Edits to a nanobody designed against an Oceanospirillaceae ribonuclease P protein

The target is the ribonuclease P protein component from Oceanospirillaceae.

Target sequence: MSGYSYPKQLRLLTGRDYNQVFSHSQFKVSGPLGVFIATPNSLSHPRLGFVIAKKKVKLAVDRNRIKRVMRDNYRLNQHKLPSVDIVFIARPGLGTKENLAITKFCNYAWHKLSEQHKKALKSDKHD

Starting nanobody, numbered sequentially along the chain: QVQLVESGGGLVQAGGSLRLSCAASGNTDNIDATGWYRQTPGSQRELVATIIEDDSDEAGNTNYVDSVKGRFTISGDNAKNTVYLQMSSLKPEDTAVYYCNLAGIDLLSLEPLHYWGQGTQVTVSS

Folding the sequences together gives this model.
């Protein structure tokens, strides 16, 4: 297979897109590892961005490992997600967590975001 | 609370340069994005440049509006809690009030956070 399976615009947000998520986050999934926030987009696919700051995860090897694990999990599961822009924000302590714990949180988050999106659609339909 | 103080604006001839500074004070632990916006009378604020507080081996998460690419550079100095906008090859259409913005989410309440400076005037004469 050639290089990226997905273009960067399918995986990463730009600064303008991050600002939209911070200002208009409609869906949120919080846990001990971090927080996913999301807002509907006008695309036909989700996008994922990260905020894994040095002050939250001090070692670069851990920041890179976490992103790799989450990107891989996201890539395999993005077809299950609605068309939302998603930002993951790390909490302190994430750097010490094993890959399995990170993957379990991601799977939980994708499910919860899809649930929240479905609920929002039903509310709009009946309202 | 976070307070922002912009400086470095002024009057400059076309082709000239300015360096804007934005010094932040207070607790910045929940800040995820930092940027510069500009506004002309009768228009909405326009994002000019931004940095996302995401550190990795990948290239930094900076972004610029097309009209300033190659002329403006955003940078940060975490030790001074300060963000800069280096502006060069200035044009009359760059005339605006420039605002520093810090954005994020409060990790306890999950409420959005936005802090704005007072703005600094940049005027580029032809």
């Amino acid at each position: 297979m050639s290089g990226y399976s997905y273009p960067k615009q399918l995986r990463l947000l730009t600064g303008r897109d991050y600002n939209q998520v911070f200002s208009h986050s409609q869906f949120k999934v919080s846990g001990p590892l971090g927080v996913f926030i999301a807002t509907p987009n006008s695309l036909s696919h989700p996008r994922l961005g990260f905020v894994i700051a040095k002050k939250k995860v001090k070692l670069a090897v851990d920041r890179n490992r976490i992103k790799r694990v989450m990107r891989d999990n996201y890539r395999l599961n993005q077809h299950k997600l609605p068309s939302v822009d998603i930002v993951f924000i790390a909490r302190p302590g994430l750097g010490t967590k094993e890959n399995l714990a990170i993957t379990k949180f991601c799977n939980y988050a994708w499910h919860k975001l899809s649930e929240q999106h479905k609920k929002a659609l039903k509310s709009d339909k009946h309202d | 609370q976070v307070q922002l103080v912009e400086s470095g604006g002024g009057l400059v001839q076309a082709g000239g340069s300015l360096r804007l500074s934005c010094a932040a004070s207070g607790n910045t632990d929940n800040i995820d994005a930092t940027g510069w916006y500009r506004q002309t009378p009768g228009s909405q604020r326009e994002l000019v440049a931004t940095i996302i507080e995401d550190d990795s081996d990948e290239a930094g998460n900076t972004n610029y509006v097309d009209s300033v690419k190659g002329r403006f550079t955003i940078s940060g100095d975490n030790a001074k809690n300060t963000v800069y906008l280096q502006m060069s090859s200035l044009k009359p259409e760059d005339t605006a009030v420039y605002y520093c913005n810090l954005a994020g989410i409060d990790l306890l309440s999950l409420e959005p956070l936005h802090y704005w400076g007072q703005g600094t005037q940049v005027t580029v004469s032809s």

Every structure and binding effect described here is a computational prediction rather than a measurement.

The first candidate, E53V, alters CDR2 of the nanobody, where Glu53 lies loosely against target residues Val51, Ile52 and Ala53. Computed binding goes down relative to the starting design. Valine rests against Ala53, but the binder's Asp54 loses its hydrogen bond to the backbone of target Ile52. A β-branched side chain may disturb the loop enough to outweigh the added contact.

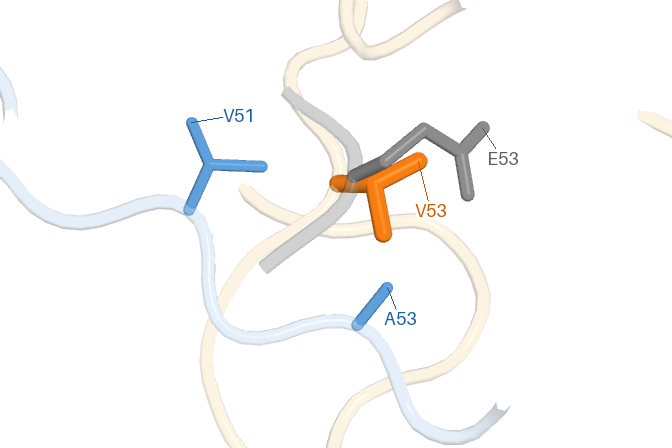
The E53V edit with target Val51 and Ala53, showing the old side chain in gray, the new one in orange and target residues in blue. Here and below, any dashes link polar atoms that lie close in one sampled model; the text goes by what most predictions agree on, which may be fewer bonds.

H114F replaces a CDR3 histidine that touches and hydrogen-bonds to Ser23 on a target helix. The edit is predicted to be harmless but brings no gain, so it is not kept. Phenylalanine retains the contact without the hydrogen bond, suggesting that a ring is sufficient here.

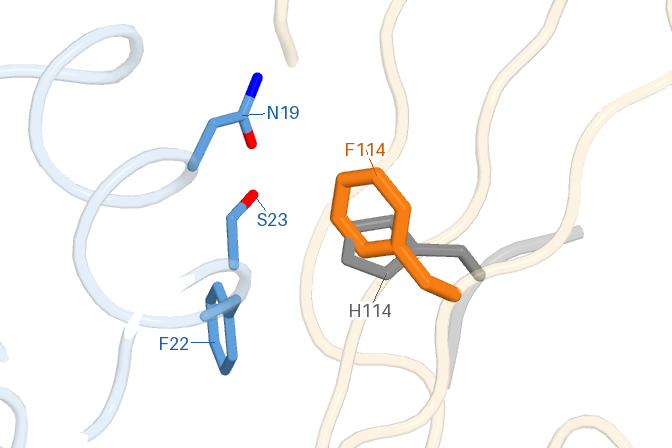
H114F beside target Asn19, Phe22 and Ser23.

In CDR2, S56D changes a serine that only grazes target Lys67. Predicted affinity increases, and this candidate becomes the running best. The aspartate also makes little contact with Lys67, so direct contacts do not explain the gain. Longer-range attraction to this basic part of the target is a plausible cause.

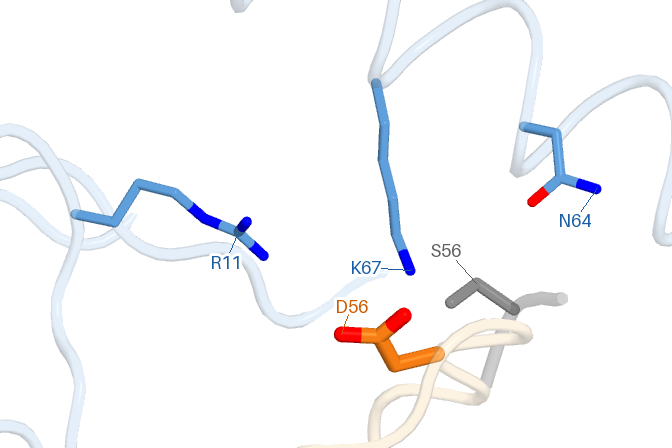
S56D with target Arg11, Asn64 and Lys67.

D56W+I105P alters the new Asp56, near target Lys67, together with CDR3 Ile105, which contacts target Lys28 and Ile89. Computed binding falls sharply, and the nanobody can no longer be placed reliably on the target. Tryptophan exchanges a negative charge for bulk, while proline constrains the CDR3 backbone. Either or both could be responsible.

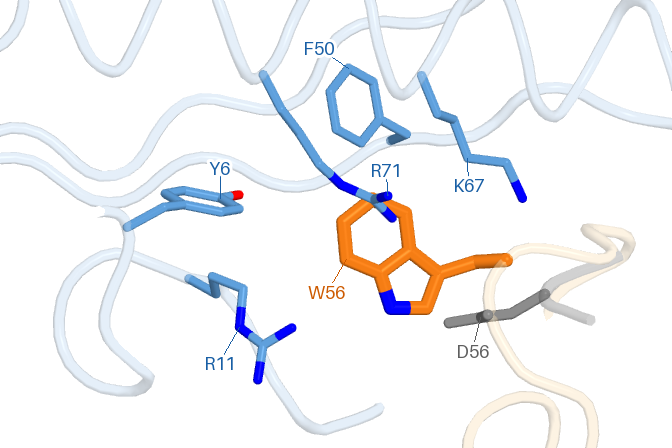
D56W among target Tyr6, Arg11, Phe50, Lys67 and Arg71.

H114D returns to the binder's His114, which in the running best touches target Phe22 and Ser23 and hydrogen-bonds to the Phe22 backbone. The edit is predicted to be harmful. Aspartate keeps no consistent contact with the target. Since phenylalanine is tolerated, this site probably suits a ring better than a short, charged group.

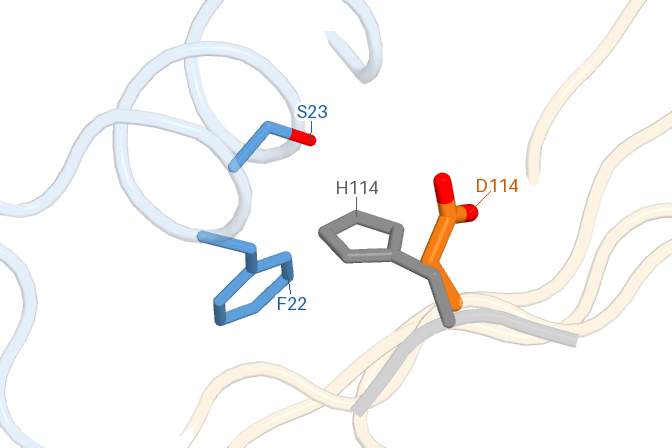
H114D next to target Phe22 and Ser23.

With D55Q, the CDR2 aspartate that forms a salt bridge with target Arg63 becomes a neutral amide. Predicted affinity decreases. Gln55 makes no lasting contact, although neighboring Asp56 now pairs with Arg63 and Lys67. The binder's Asp54 again loses its bond to the Ile52 backbone, and His114 shifts away from target Phe22. In this setting, the new salt bridges apparently do not make up for the losses.

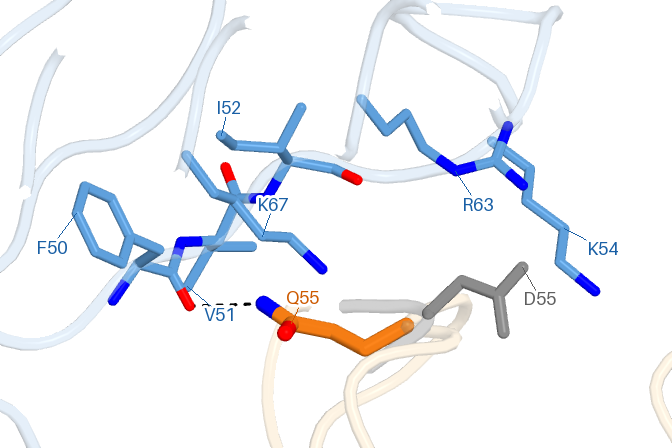
D55Q with target Phe50, Val51, Ile52, Lys54, Arg63 and Lys67.

L107F enlarges a CDR3 leucine that sits against target Val35 and Arg91 and hydrogen-bonds to Arg91 through its backbone. Computed binding goes down steeply. Phenylalanine keeps these interactions and also reaches Ile89, while the binder's Thr28 loses a backbone hydrogen bond to target Lys55. The local contacts do not account for so large a drop, though the rigid ring may shift how the nanobody sits.

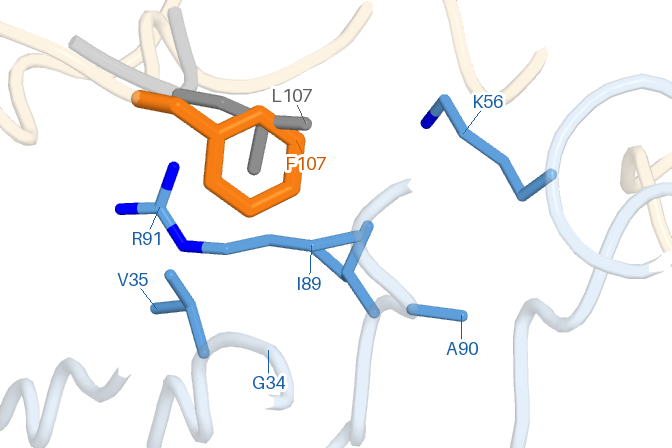
L107F near target Val35, Ile89, Ala90 and Arg91.

The candidate I52V trims a methyl group from the binder's Ile52, a CDR2 residue resting on Tyr18 of a target helix. This is predicted to be very harmful. Valine still meets Tyr18, but the binder's Asp54 loses contact with target Val51. The longer side chain may fill a snug space and brace CDR2, although the visible change is small for the size of the effect.

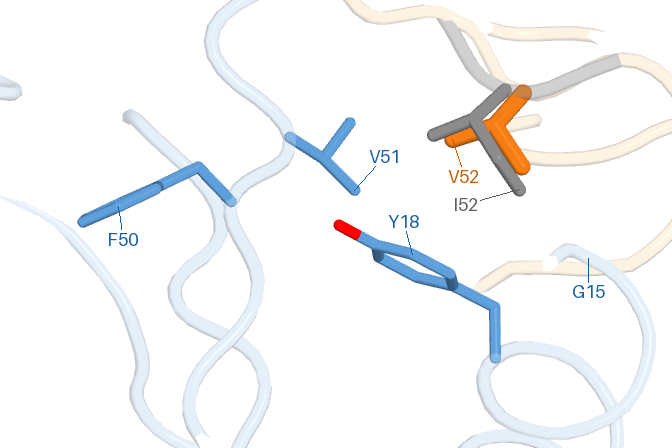
I52V with target Gly15, Tyr18, Phe50 and Val51.

L110P alters CDR3 Leu110, whose side chain lies on the target strand residues Ser30 and Val35 and whose backbone hydrogen-bonds to Lys28. Predicted affinity decreases greatly, and no dependable binding orientation emerges. Proline has no amide hydrogen and restricts the backbone, so it probably disrupts the fit along the strand while also removing leucine's hydrophobic reach.

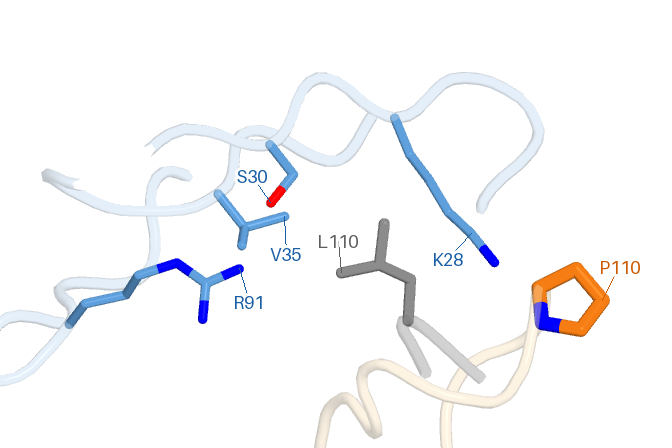
The L110P variant laid onto the earlier design's pose, with target Lys28, Ser30, Val35 and Arg91.

In CDR1, A33L lengthens an alanine that contacts target Phe22. Computed binding goes up, making this the running best. Leucine spans Tyr18, Asn19 and Phe22 on the target helix, and the gain likely comes from covering more of this aromatic surface. Elsewhere, the binder's Glu58 gains a salt bridge with target Arg11, and its Ala103 loses most of its contact with Phe22.

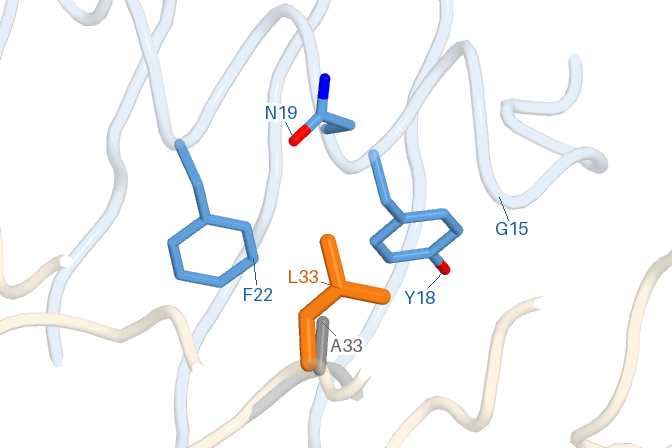
A33L with target Gly15, Tyr18, Asn19 and Phe22.

N101S+A103K changes two CDR3 residues with only marginal contacts, Asn101 to target Asn19 and Ala103 to target Phe22. The pair is predicted to be helpful, and both edits pass into the running best. Ser101 makes no regular contact, whereas Lys103 lies along Phe22 and hydrogen-bonds to Asn19 and Ser23. The binder's Asp55 also gains a salt bridge with target Lys54, and framework Asn63 meets target Gly15. Lysine's long nonpolar stem and polar tip seem suited to this helix, but neither edit is tested alone, so the credit cannot be divided.

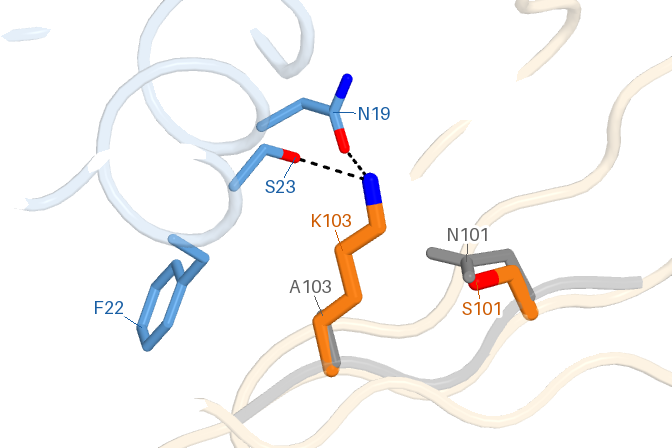
A103K and N101S with target Asn19, Phe22 and Ser23.

T50K+I105T replaces CDR2 Thr50, which sits against target Gly15, and CDR3 Ile105, now in contact with target Ile37 and Ile89. A large decrease in predicted affinity follows. Lys50 reaches Gly15 and Asn19, but Thr105 only brushes the hydrophobic patch. The binder also loses the contact of Lys103 with Phe22, the Asp55 salt bridge, and a backbone bond from Glu53 to target Ala53. Crowding at the helix and weaker hydrophobic packing are both possible causes.

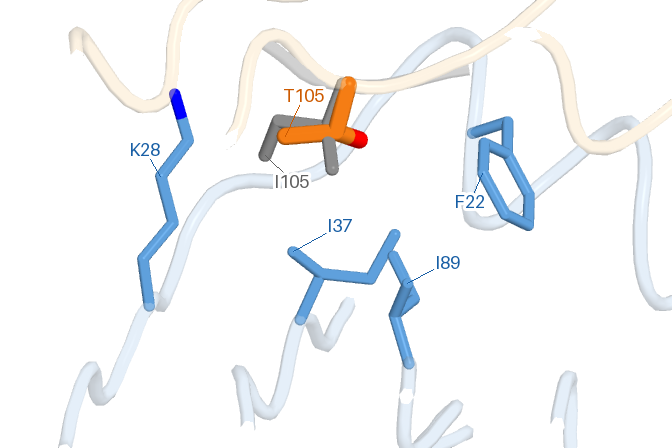
I105T with target Phe22, Lys28, Ile37 and Ile89.

N30D adds a negative charge to CDR1, where Asn30 is at the fringe of target Lys56. Computed binding is essentially unchanged, and the edit is not carried forward. Asp30 forms a salt bridge with Lys56, while the bridge from binder Asp55 to target Lys54 disappears. The two changes may cancel, or such peripheral ion pairs may contribute little.

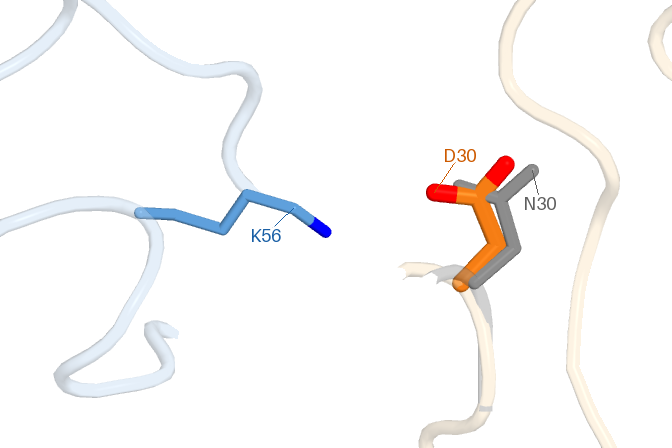
N30D beside target Lys56.

P112N replaces a CDR3 proline in faint contact with target Phe22 and Lys28. The edit is predicted to be harmless, with no clear benefit, and the running best stands. Asparagine hydrogen-bonds to target Ser25 and Lys28, and the Asp55 salt bridge is again lost. The new bonds may do little more than replace bonds to water.

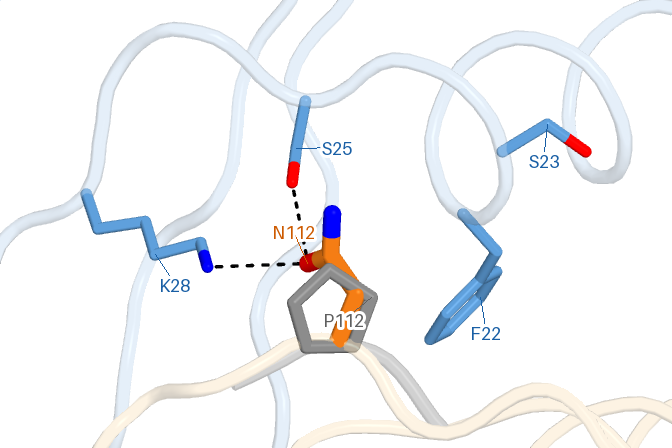
P112N with target Phe22, Ser23, Ser25 and Lys28.

D55V puts a hydrophobic residue in place of the binder's Asp55, which pairs with target Lys54. Computed binding drops markedly. Valine lies only loosely by Arg63 and Lys67. Despite some added packing elsewhere, the binder's Glu53 and Asp54 lose their hydrogen bonds to the backbone of target Ala53 and Ile52. Other candidates lose the Lys54 bridge without penalty, so a distorted CDR2 and a nonpolar group among charges are likelier explanations.

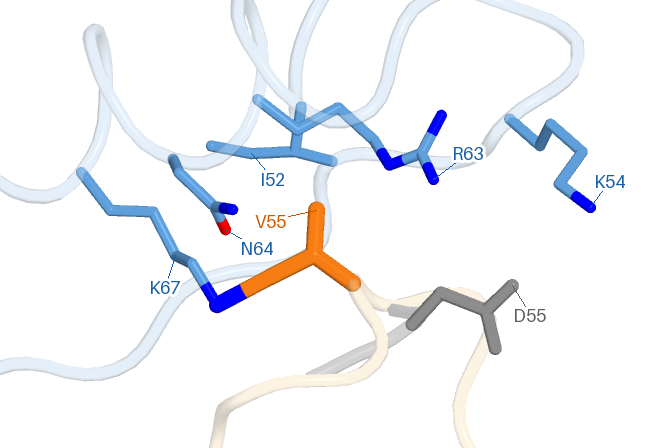
D55V with target Ile52, Lys54, Arg63, Asn64 and Lys67.

D55Q+P112N combines two earlier edits, replacing the binder's Asp55, the partner of target Lys54, and Pro112, near target Phe22 and Lys28. Predicted affinity stays about level, and the pair is not adopted. Asn112 again bonds to Ser25 and Lys28. Gln55 now hydrogen-bonds to the backbone of target Ile52, and binder Asp54 forms a backbone bond with Lys54 as Glu53 loses its bond to Ala53. This alternative network may explain why glutamine is tolerated here. The running best has changed since D55Q was tried alone, so the difference cannot be assigned to P112N.

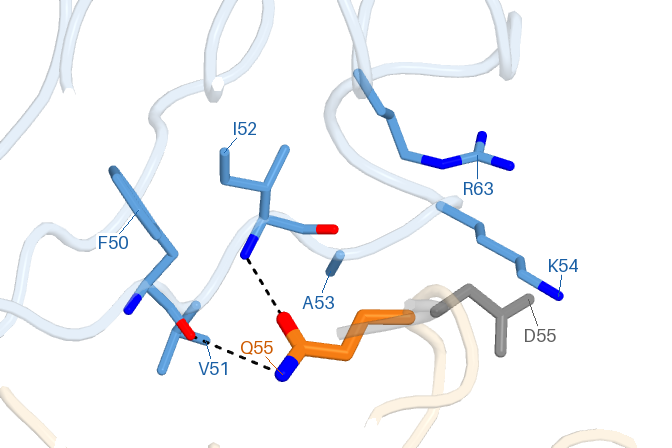
D55Q with target Phe50, Val51, Ile52, Ala53, Lys54 and Arg63.

The best design overall carries A33L+S56D+N101S+A103K. Its computed binding is far better than that of the starting nanobody, and its interface is modelled with confidence.

Final sequence: QVQLVESGGGLVQAGGSLRLSCAASGNTDNIDLTGWYRQTPGSQRELVATIIEDDDDEAGNTNYVDSVKGRFTISGDNAKNTVYLQMSSLKPEDTAVYYCSLKGIDLLSLEPLHYWGQGTQVTVSS

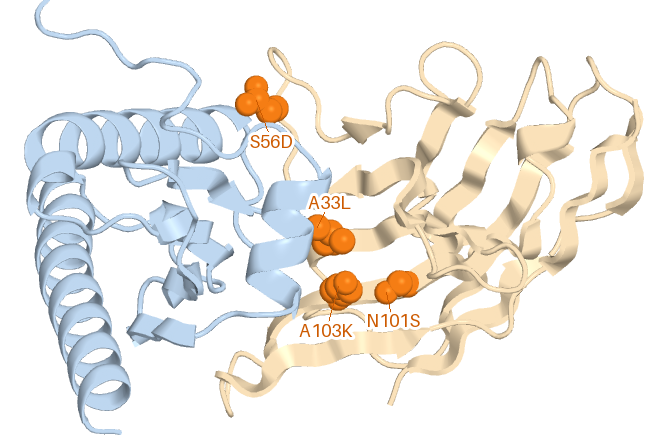
The whole final complex, with the target in pale blue, the binder in pale orange and side chains that differ from the start as orange spheres.

The predictions favor a binder that covers the target helix bearing Tyr18 and Phe22 with well-fitted aliphatic side chains: leucine at binder position 33 and isoleucine, rather than valine, at 52. Lys103, introduced together with Ser101, adds hydrogen bonds to Asn19 and Ser23, and position 114 accepts histidine or phenylalanine better than aspartate. On the target's strands, the favored arrangement places binder Ile105 on Ile37 and Ile89, with Leu107 and Leu110 on Val35 and their backbones bonded to Arg91 and Lys28.

Facing the target's basic region, the predictions favor an acidic CDR2. In the final model, binder Asp54 pairs with Lys67, Asp55 with Lys54, and Asp56 with Arg11 and Arg71, while Glu53 and Asp54 hydrogen-bond to the target backbone at Ala53 and Ile52. Extra polar contacts from binder positions 30 and 112 bring no computed gain. The edits to avoid are valine at 53 or 55, phenylalanine at 107 and proline at 110, along with the pairs D56W+I105P and T50K+I105T, whose individual effects remain unresolved.